# Side-chain swaps in a nanobody against an anti-sigma factor antagonist

The target is an anti-sigma factor antagonist from Janibacter.

Target sequence: MALTISTSNSNGAVVVHCTGEIDVSTASQLRDAVQQVILGGSRSVAIDMTGVSFMDSTGLGVVVGRLKTLRREGGTLTIAATAERVRRVFEITGLDKVFVLYRDPADAARAAAETTG

Starting nanobody, numbered sequentially along the chain: EVQLVESGGGVVQPGGSLRLSCAASGFTSDAIFMYWYRQAAGIERELIASIFDDGYTYYVDSVKGRFTISRDNSENTMYLQMNSLRAEDTGLYYCAKIFRGVNLGGYSSIDELAVWGQGTLVTVSS

The two are predicted to dock like this:
């Protein structure tokens, strides 16, 4: 049930690296981490979920909320995920039509920077 | 137990309008993802619009600009305003909701994951 978050800069975007589980007990950590990146002035953000093993509807709602916030500021949010179980979460909720899912965090970061431009 | 009930379907001429409603009853928890699907005869159910907890909306190309999804948080009700209706919009319209705290990783499809209404029929004919 733990979630560990770190950030890095890649290809003109800030990458938010997530490891663990994103659920009702941890989703606020992700929300706050992305919010701090936005408040710091970044508009191109990638969430690296390649280390995420589980995500519930609360966690997914946080991701969408951060997208809406970034879009209001003229920014972009992209996703990297490799576990098919996590990628399926986007597919069954229809969010694969809203987000392009990358497998490599570097590709997600590049796409975020290119789209924000 | 949460139950969803659609209403507002009917028969309308091409170019006409209808407004569909989806109300939830029973135990209430906040829905995070809310959807309208439609099913024409002989075809699989297709997503046509969604609205999320934070107000973000999505529409498929075939309805974009003609349909508007909205919600009323105080009444836990979702709406679909359908304008400029066409014959190809004929079908059974379902609402679906995914509530807060649902374990998404334990299911293989939205059919099992979401709570569904019974459907309301829309017929567009001259």
């Amino acid at each position: 049930m733990a979630l560990t978050i770190s950030t890095s800069n890649s290809n003109g975007a800030v990458v938010v690296h997530c490891t663990g589980e994103i659920d009702v007990s941890t989703a606020s950590q992700l929300r706050d981490a992305v919010q701090q990146v936005i408040l710091g002035g970044s508009r191109s953000v990638a969430i690296d979920m390649t280390g995420v093993s589980f995500m519930d509807s609360t966690g997914l709602g946080v991701v969408v909320g951060r997208l809406k916030t970034l879009r209001r500021e003229g920014g972009t949010l992209t996703i990297a995920a490799t576990a098919e179980r996590v990628r399926r979460v986007f597919e069954i909720t229809g969010l694969d039509k809203v987000f392009v899912l990358y497998r490599d965090p570097a590709d997600a970061a590049r796409a975020a920077a290119e789209t924000t431009g | 137990e949460v139950q969803l009930v659609e209403s507002g379907g009917g028969v309308v001429q091409p170019g006409g309008s209808l407004r569909l409603s989806c109300a939830a009853s029973g135990f209430t928890s906040d829905a995070i993802f809310m959807y309208w699907y439609r099913q024409a005869a002989g075809i699989e159910r297709e997503l046509i619009a969604s609205i999320f907890d934070d107000g973000y909306t999505y529409y498929v190309d075939s309805v974009k600009g003609r349909f508007t999804i909205s919600r009323d948080n105080s009444e836990n009700t979702m709406y679909l305003q359908m304008n400029s209706l066409r014959a190809e919009d004929t079908g059974l319209y379902y609402c679906a909701k995914i509530f807060r705290g649902v374990n998404l990783g334990g299911y293989s499809s939205i059919d099992e994951l979401a709570v569904w209404g019974q459907g309301t029929l829309v017929t567009v004919s001259s």

All structures and outcomes here are computed, so each verdict reflects a predicted interface and not a measured affinity.

Mutant 1. The first swap is G101→N in the binder's CDR3 loop, where the glycine backbone hydrogen-bonds to target S57 and T58. The mutant ranks about the same, and the starting design remains the current lead. Asparagine keeps those bonds, adds one to T58 and touches target V24. A new polar contact may only repay the cost of shedding water.

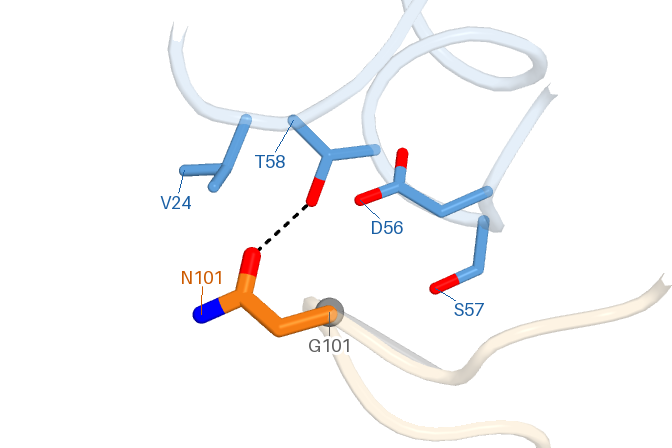
G101→N, with the old residue in gray, the new side chain in orange and target V24, D56, S57 and T58 in blue. These views use one predicted model apiece and draw its polar contacts as dashes; the text counts only contacts that most of the models share.

Mutant 2. Y58→F removes the hydroxyl from a CDR2 tyrosine that lies against target K97 and V98. The calculation has no clear preference, so tyrosine stays. Phenylalanine meets the same residues, which suggests that the ring supplies the useful contact.

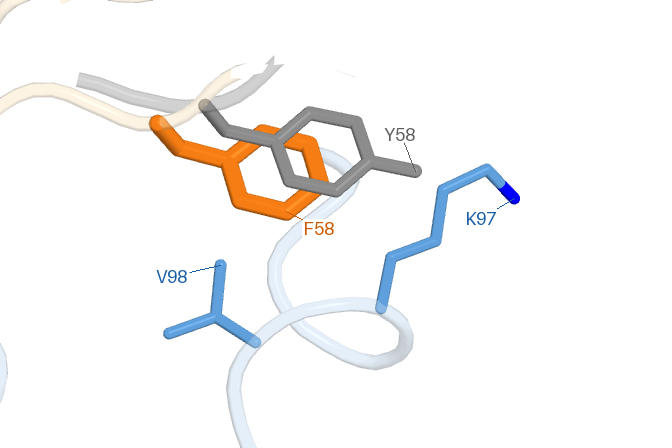
Y58→F beside target K97 and V98.

Mutant 3. D54→E lengthens an acidic side chain in CDR2. The aspartate rests against target G65 and hydrogen-bonds to its backbone, while its own backbone bonds to target K68. This mutant ranks better and becomes the current lead. Glutamate only grazes K68, though binder R100 now reaches target T58. The local contacts don't explain the gain, which may come from a shift in how the nanobody sits.

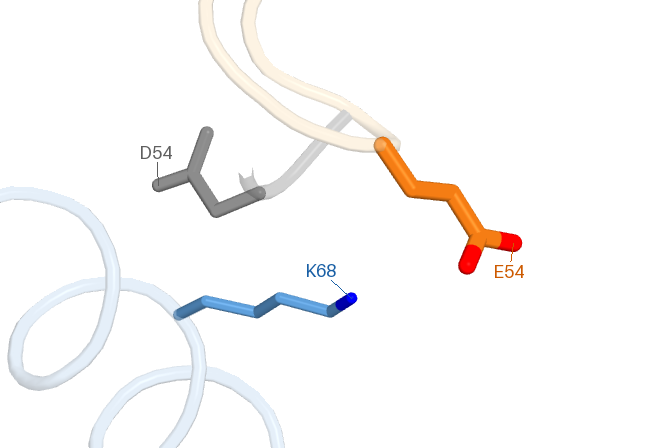
D54→E near target K68, with the old binder laid onto the new pose.

Mutant 4. F99→P replaces a CDR3 phenylalanine whose backbone hydrogen-bonds to target S57. The swap is expected to hurt and is dropped. Proline preserves that bond, so the contacts offer no explanation. Its rigid ring may fit poorly in this particular version of the loop.

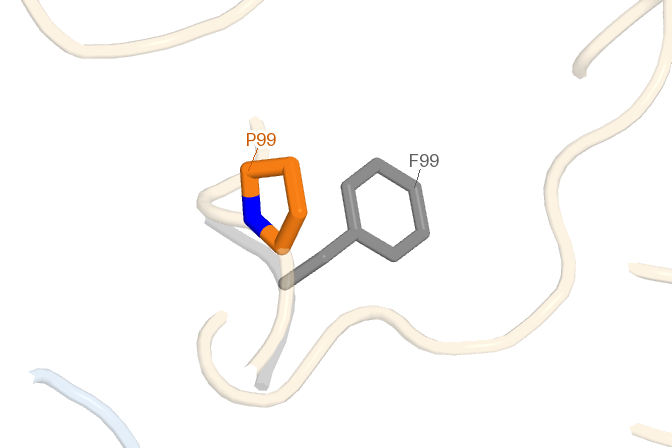
F99→P, with no target residue near enough to draw.

Mutant 5. V102→A trims a CDR3 residue that holds target S57 through backbone hydrogen bonds. The result ranks far worse, and the current lead keeps valine. Alanine makes the same bonds, but binder R100 loses its contact with target T58. Valine may help shape the loop as it stands, although the visible change is small for so large a drop.

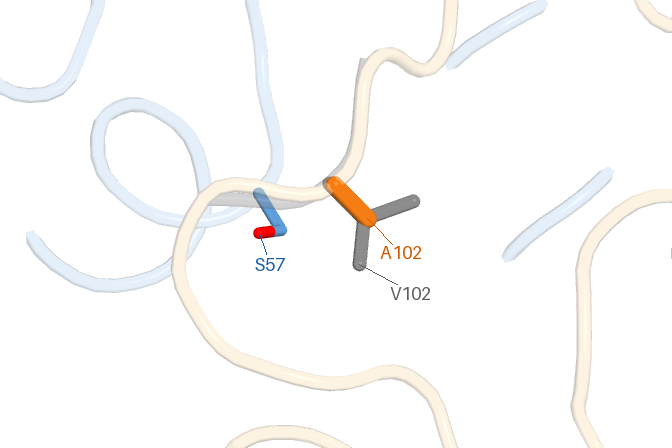
V102→A next to target S57.

Mutant 6. In CDR2, F52→W enlarges a ring that sits against target T93, G94, L95 and V98. The ranking hardly moves, and phenylalanine is retained. Tryptophan trades T93 for target V64, while binder I32, D53 and E54 pick up target T58, G61 and G65, respectively. This largely nonpolar patch seems to have room for either ring.

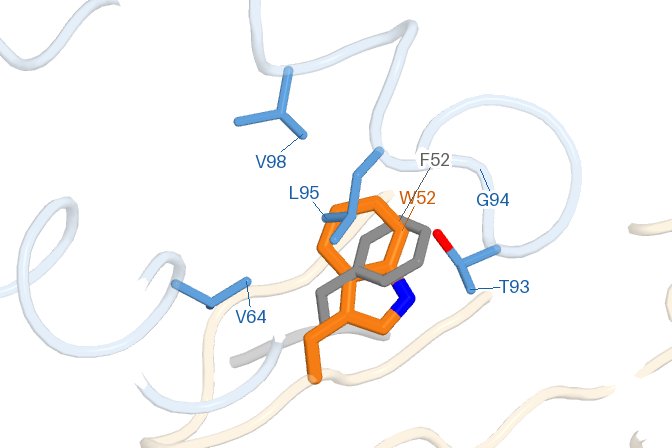
F52→W among target V64, T93, G94, L95 and V98.

Mutant 7. Two CDR3 swaps come together, V102→A and G105→F. The valine bonds to target S57 through its backbone, and the glycine has no lasting contact with the target. The calculation favors the pair, and both enter the current lead. A102 keeps the S57 bonds, while F105 spreads across target S53, F54, M55, R85, V86 and V89. Binder L104 now touches M55 and forms a backbone-to-backbone hydrogen bond with it, and binder E54 meets target G65. Since V102→A alone ranks far worse, the gain points to F105, whose ring probably covers nonpolar surface between a target loop and helix.

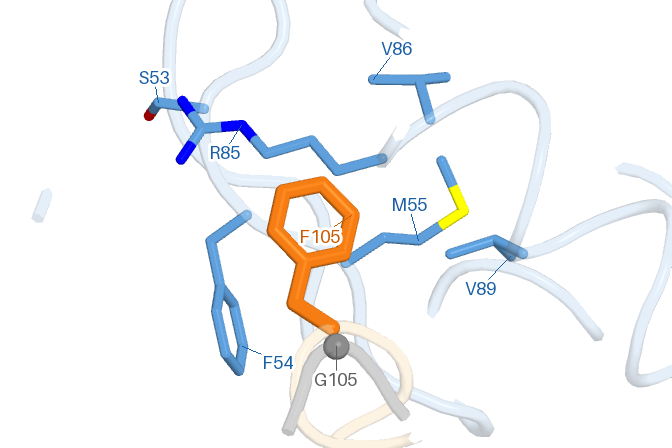
G105→F with target S53, F54, M55, R85, V86 and V89.

Mutant 8. F99→P is tried in the altered CDR3, where the phenylalanine backbone still bonds to target S57. It ranks level with the current lead and is not adopted. The S57 bond persists, binder E54 gains a salt bridge to target R66, and binder L47 loses touch with target K97. The contrast with mutant 4 suggests that proline's cost depends on the rest of the loop, which F105 may now help anchor.

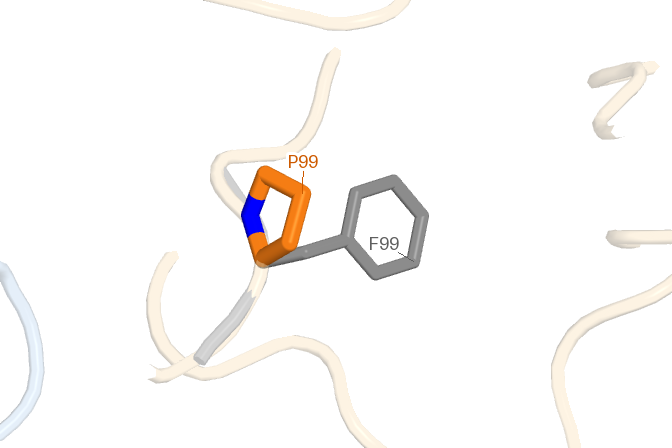
F99→P, with no target residue within drawing range.

Mutant 9. E54→D restores the shorter acid in CDR2, and S109→I adds a branched side chain to CDR3. The glutamate touches target G65 and bonds to target K68 through its backbone, while the serine just brushes target I92. The pair is strongly disfavored, and neither swap is kept. D54 holds the K68 bond but loses G65, and I109 still only skims I92. Binder L104 loses target T93, although binder F33 and F52 gain target S57 and V64, respectively. Mutant 3 makes aspartate a suspect, but the two effects cannot be separated here.

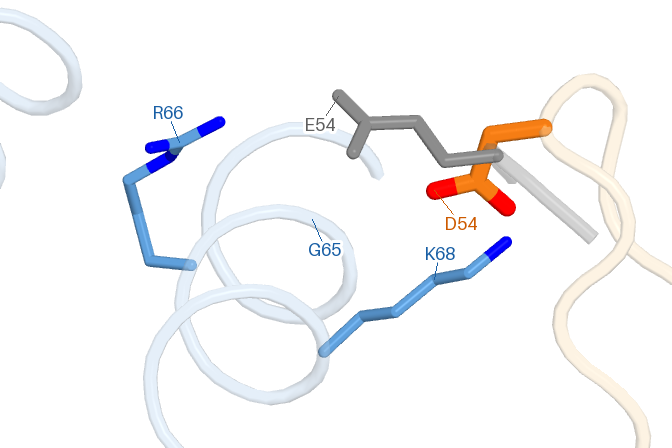
E54→D near target G65, R66 and K68.

Mutant 10. Y56→I replaces a CDR2 tyrosine that lies against target V64, L67, K68, R71 and V98 and hydrogen-bonds to R71. The swap is expected to help, and it joins the current lead. Isoleucine gives up R71 in this model but keeps the rest, while binder D53 gains V64 and binder E54 settles against K68. A compact nonpolar side chain may let CDR2 fit more closely along this helix, outweighing the lost bond.

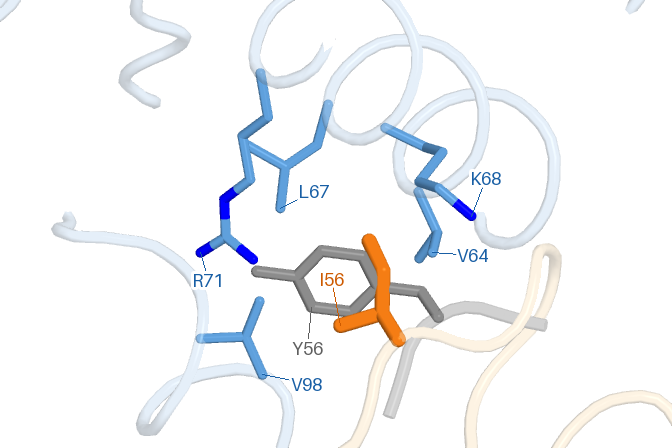
Y56→I against target V64, L67, K68, R71 and V98.

Mutant 11. F33→T puts a small polar residue in CDR1, where the phenylalanine contacts target L60, G61, V64, T93 and L95. This mutant ranks far worse and is discarded. Threonine makes no consistent contact with the target. It is probably too short and too polar for this hydrophobic patch.

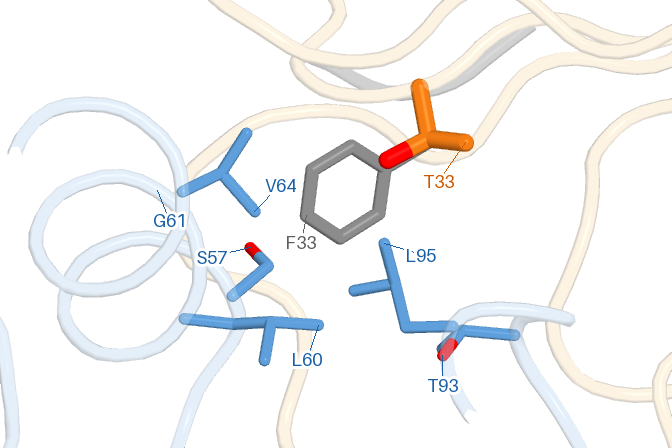
F33→T with target S57, L60, G61, V64, T93 and L95.

Mutant 12. L104→G removes a CDR3 side chain. The leucine touches target M55, D56, S57, L60, V89 and T93, and its backbone bonds to that of M55. The outcome is roughly a tie, so leucine stays. Glycine holds none of these contacts. In CDR2, binder D53 gains a salt bridge to target K68 and binder F52 reaches target V64, while binder E54 lets go of target G65 and K68. Those shifts may compensate, but the contacts don't clearly explain why the loss is tolerated.

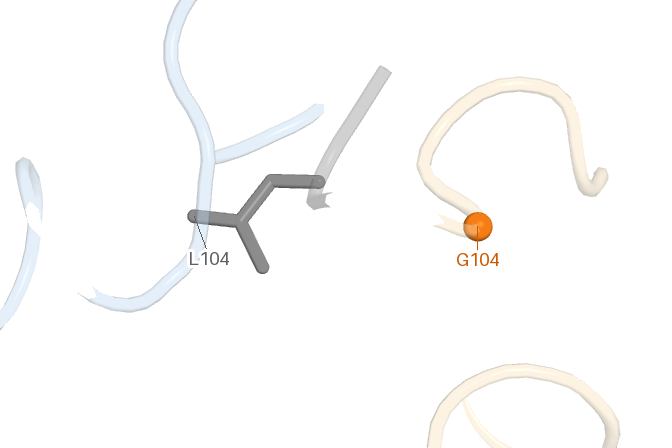
L104→G, with the old binder laid onto the new pose and no target residue close enough to show.

Mutant 13. I98→V shortens a CDR3 residue that only glances off target S57 and T93. The calculation is indifferent, and the current lead is unchanged. Valine still grazes S57, and binder F33 loses target V64. The position appears peripheral enough to tolerate a small trim.

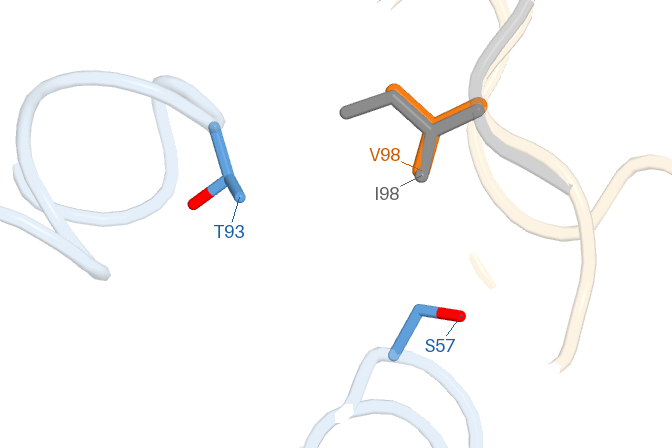
I98→V near target S57 and T93.

Mutant 14. F33→L exchanges the CDR1 ring that covers target L60, G61, V64, T93 and L95 for an aliphatic side chain. It ranks about the same, and phenylalanine remains. Leucine keeps only T93. Binder E54 trades its G65 contact and backbone bond for a salt bridge to target K68, binder I56 reaches target R71, and binder R100 loses target T58. Set beside the threonine result, this suggests that nonpolar bulk matters more here than an aromatic ring.

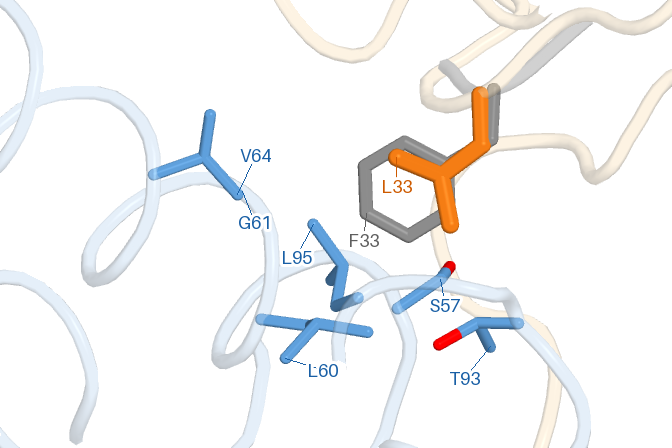
F33→L with target S57, L60, G61, V64, T93 and L95.

Mutant 15. S29→F places a ring at a CDR1 position where serine has no regular partner on the target. The mutant is favored by the calculation and becomes the current lead. Phenylalanine finds no lasting partner either. Instead, binder F52 gains target V64 and binder D53 forms a salt bridge to target K68, as binder E54 releases target G65 and K68. The effect may be indirect, through loop shape. The same rearrangement accompanies a tie in mutant 12, so the cause remains uncertain.

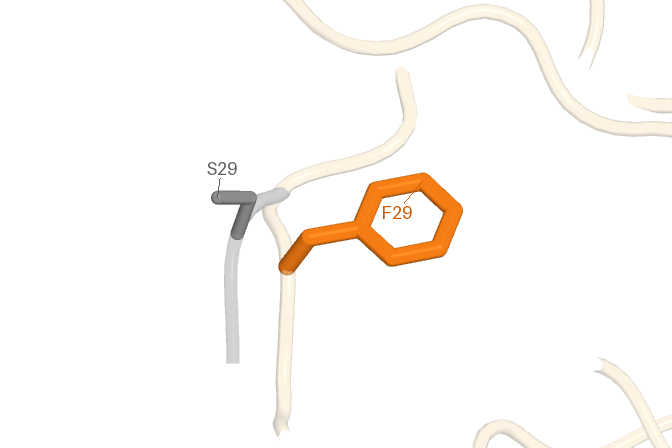
S29→F, with no target residue near enough to appear.

Mutant 16. F105→W enlarges the CDR3 ring lying on target S53, F54, M55, R85, V86 and V89. The swap is expected to make little difference and is left out. Tryptophan touches the same residues and adds a hydrogen bond from its backbone to R85, but binder L104 loses its backbone bond to M55. The site seems to accept either ring, with one bond perhaps offsetting the other.

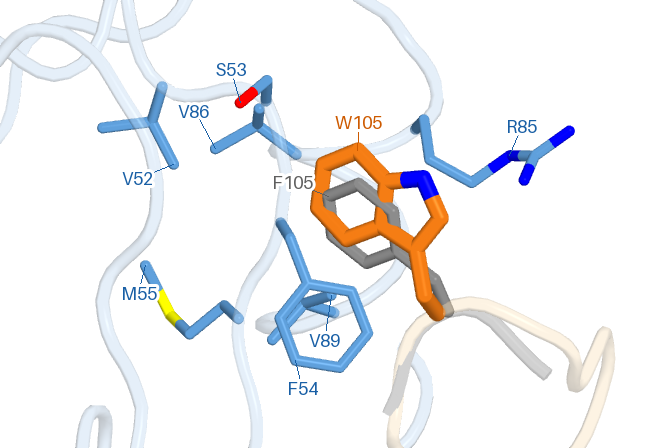
F105→W among target V52, S53, F54, M55, R85, V86 and V89.

The best design overall is mutant 15, which carries S29→F, D54→E, Y56→I, V102→A and G105→F. It ranks far better than the starting nanobody, and its interface is predicted with confidence.

Final sequence: EVQLVESGGGVVQPGGSLRLSCAASGFTFDAIFMYWYRQAAGIERELIASIFDEGITYYVDSVKGRFTISRDNSENTMYLQMNSLRAEDTGLYYCAKIFRGANLFGYSSIDELAVWGQGTLVTVSS

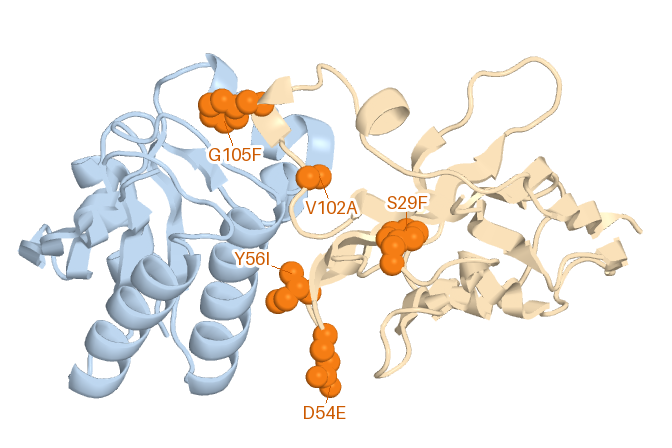
The whole final complex, with the target in pale blue, the binder in pale orange and side chains that differ from the start as orange spheres.

Against this target, the predictions favor nonpolar coverage at three binder positions. Position 105 suits a large aromatic, F or W, between target S53–M55 and the helix bearing R85, V86 and V89. Position 33 calls for hydrophobic bulk, F or L, facing the target patch around L60, T93 and L95. Position 56 does better with isoleucine than tyrosine against target V64, L67 and K68.

Around these, the favored design keeps an aromatic at binder position 52, a hydrogen bond from binder Y35 to target T93, and a salt bridge from binder D53 to target K68. Its CDR3 backbone bonds to target M55, S57 and T58. The predictions also prefer E54 and F29 in the binder, though neither gain is explained by direct contact.

They disfavor threonine at binder position 33 and the pairing of D54 with I109. P99 and A102 each rank worse in a loop lacking F105, so CDR3 swaps are best judged in context. Extra contacts alone, as with binder N101 or W52, are no reason to expect tighter binding.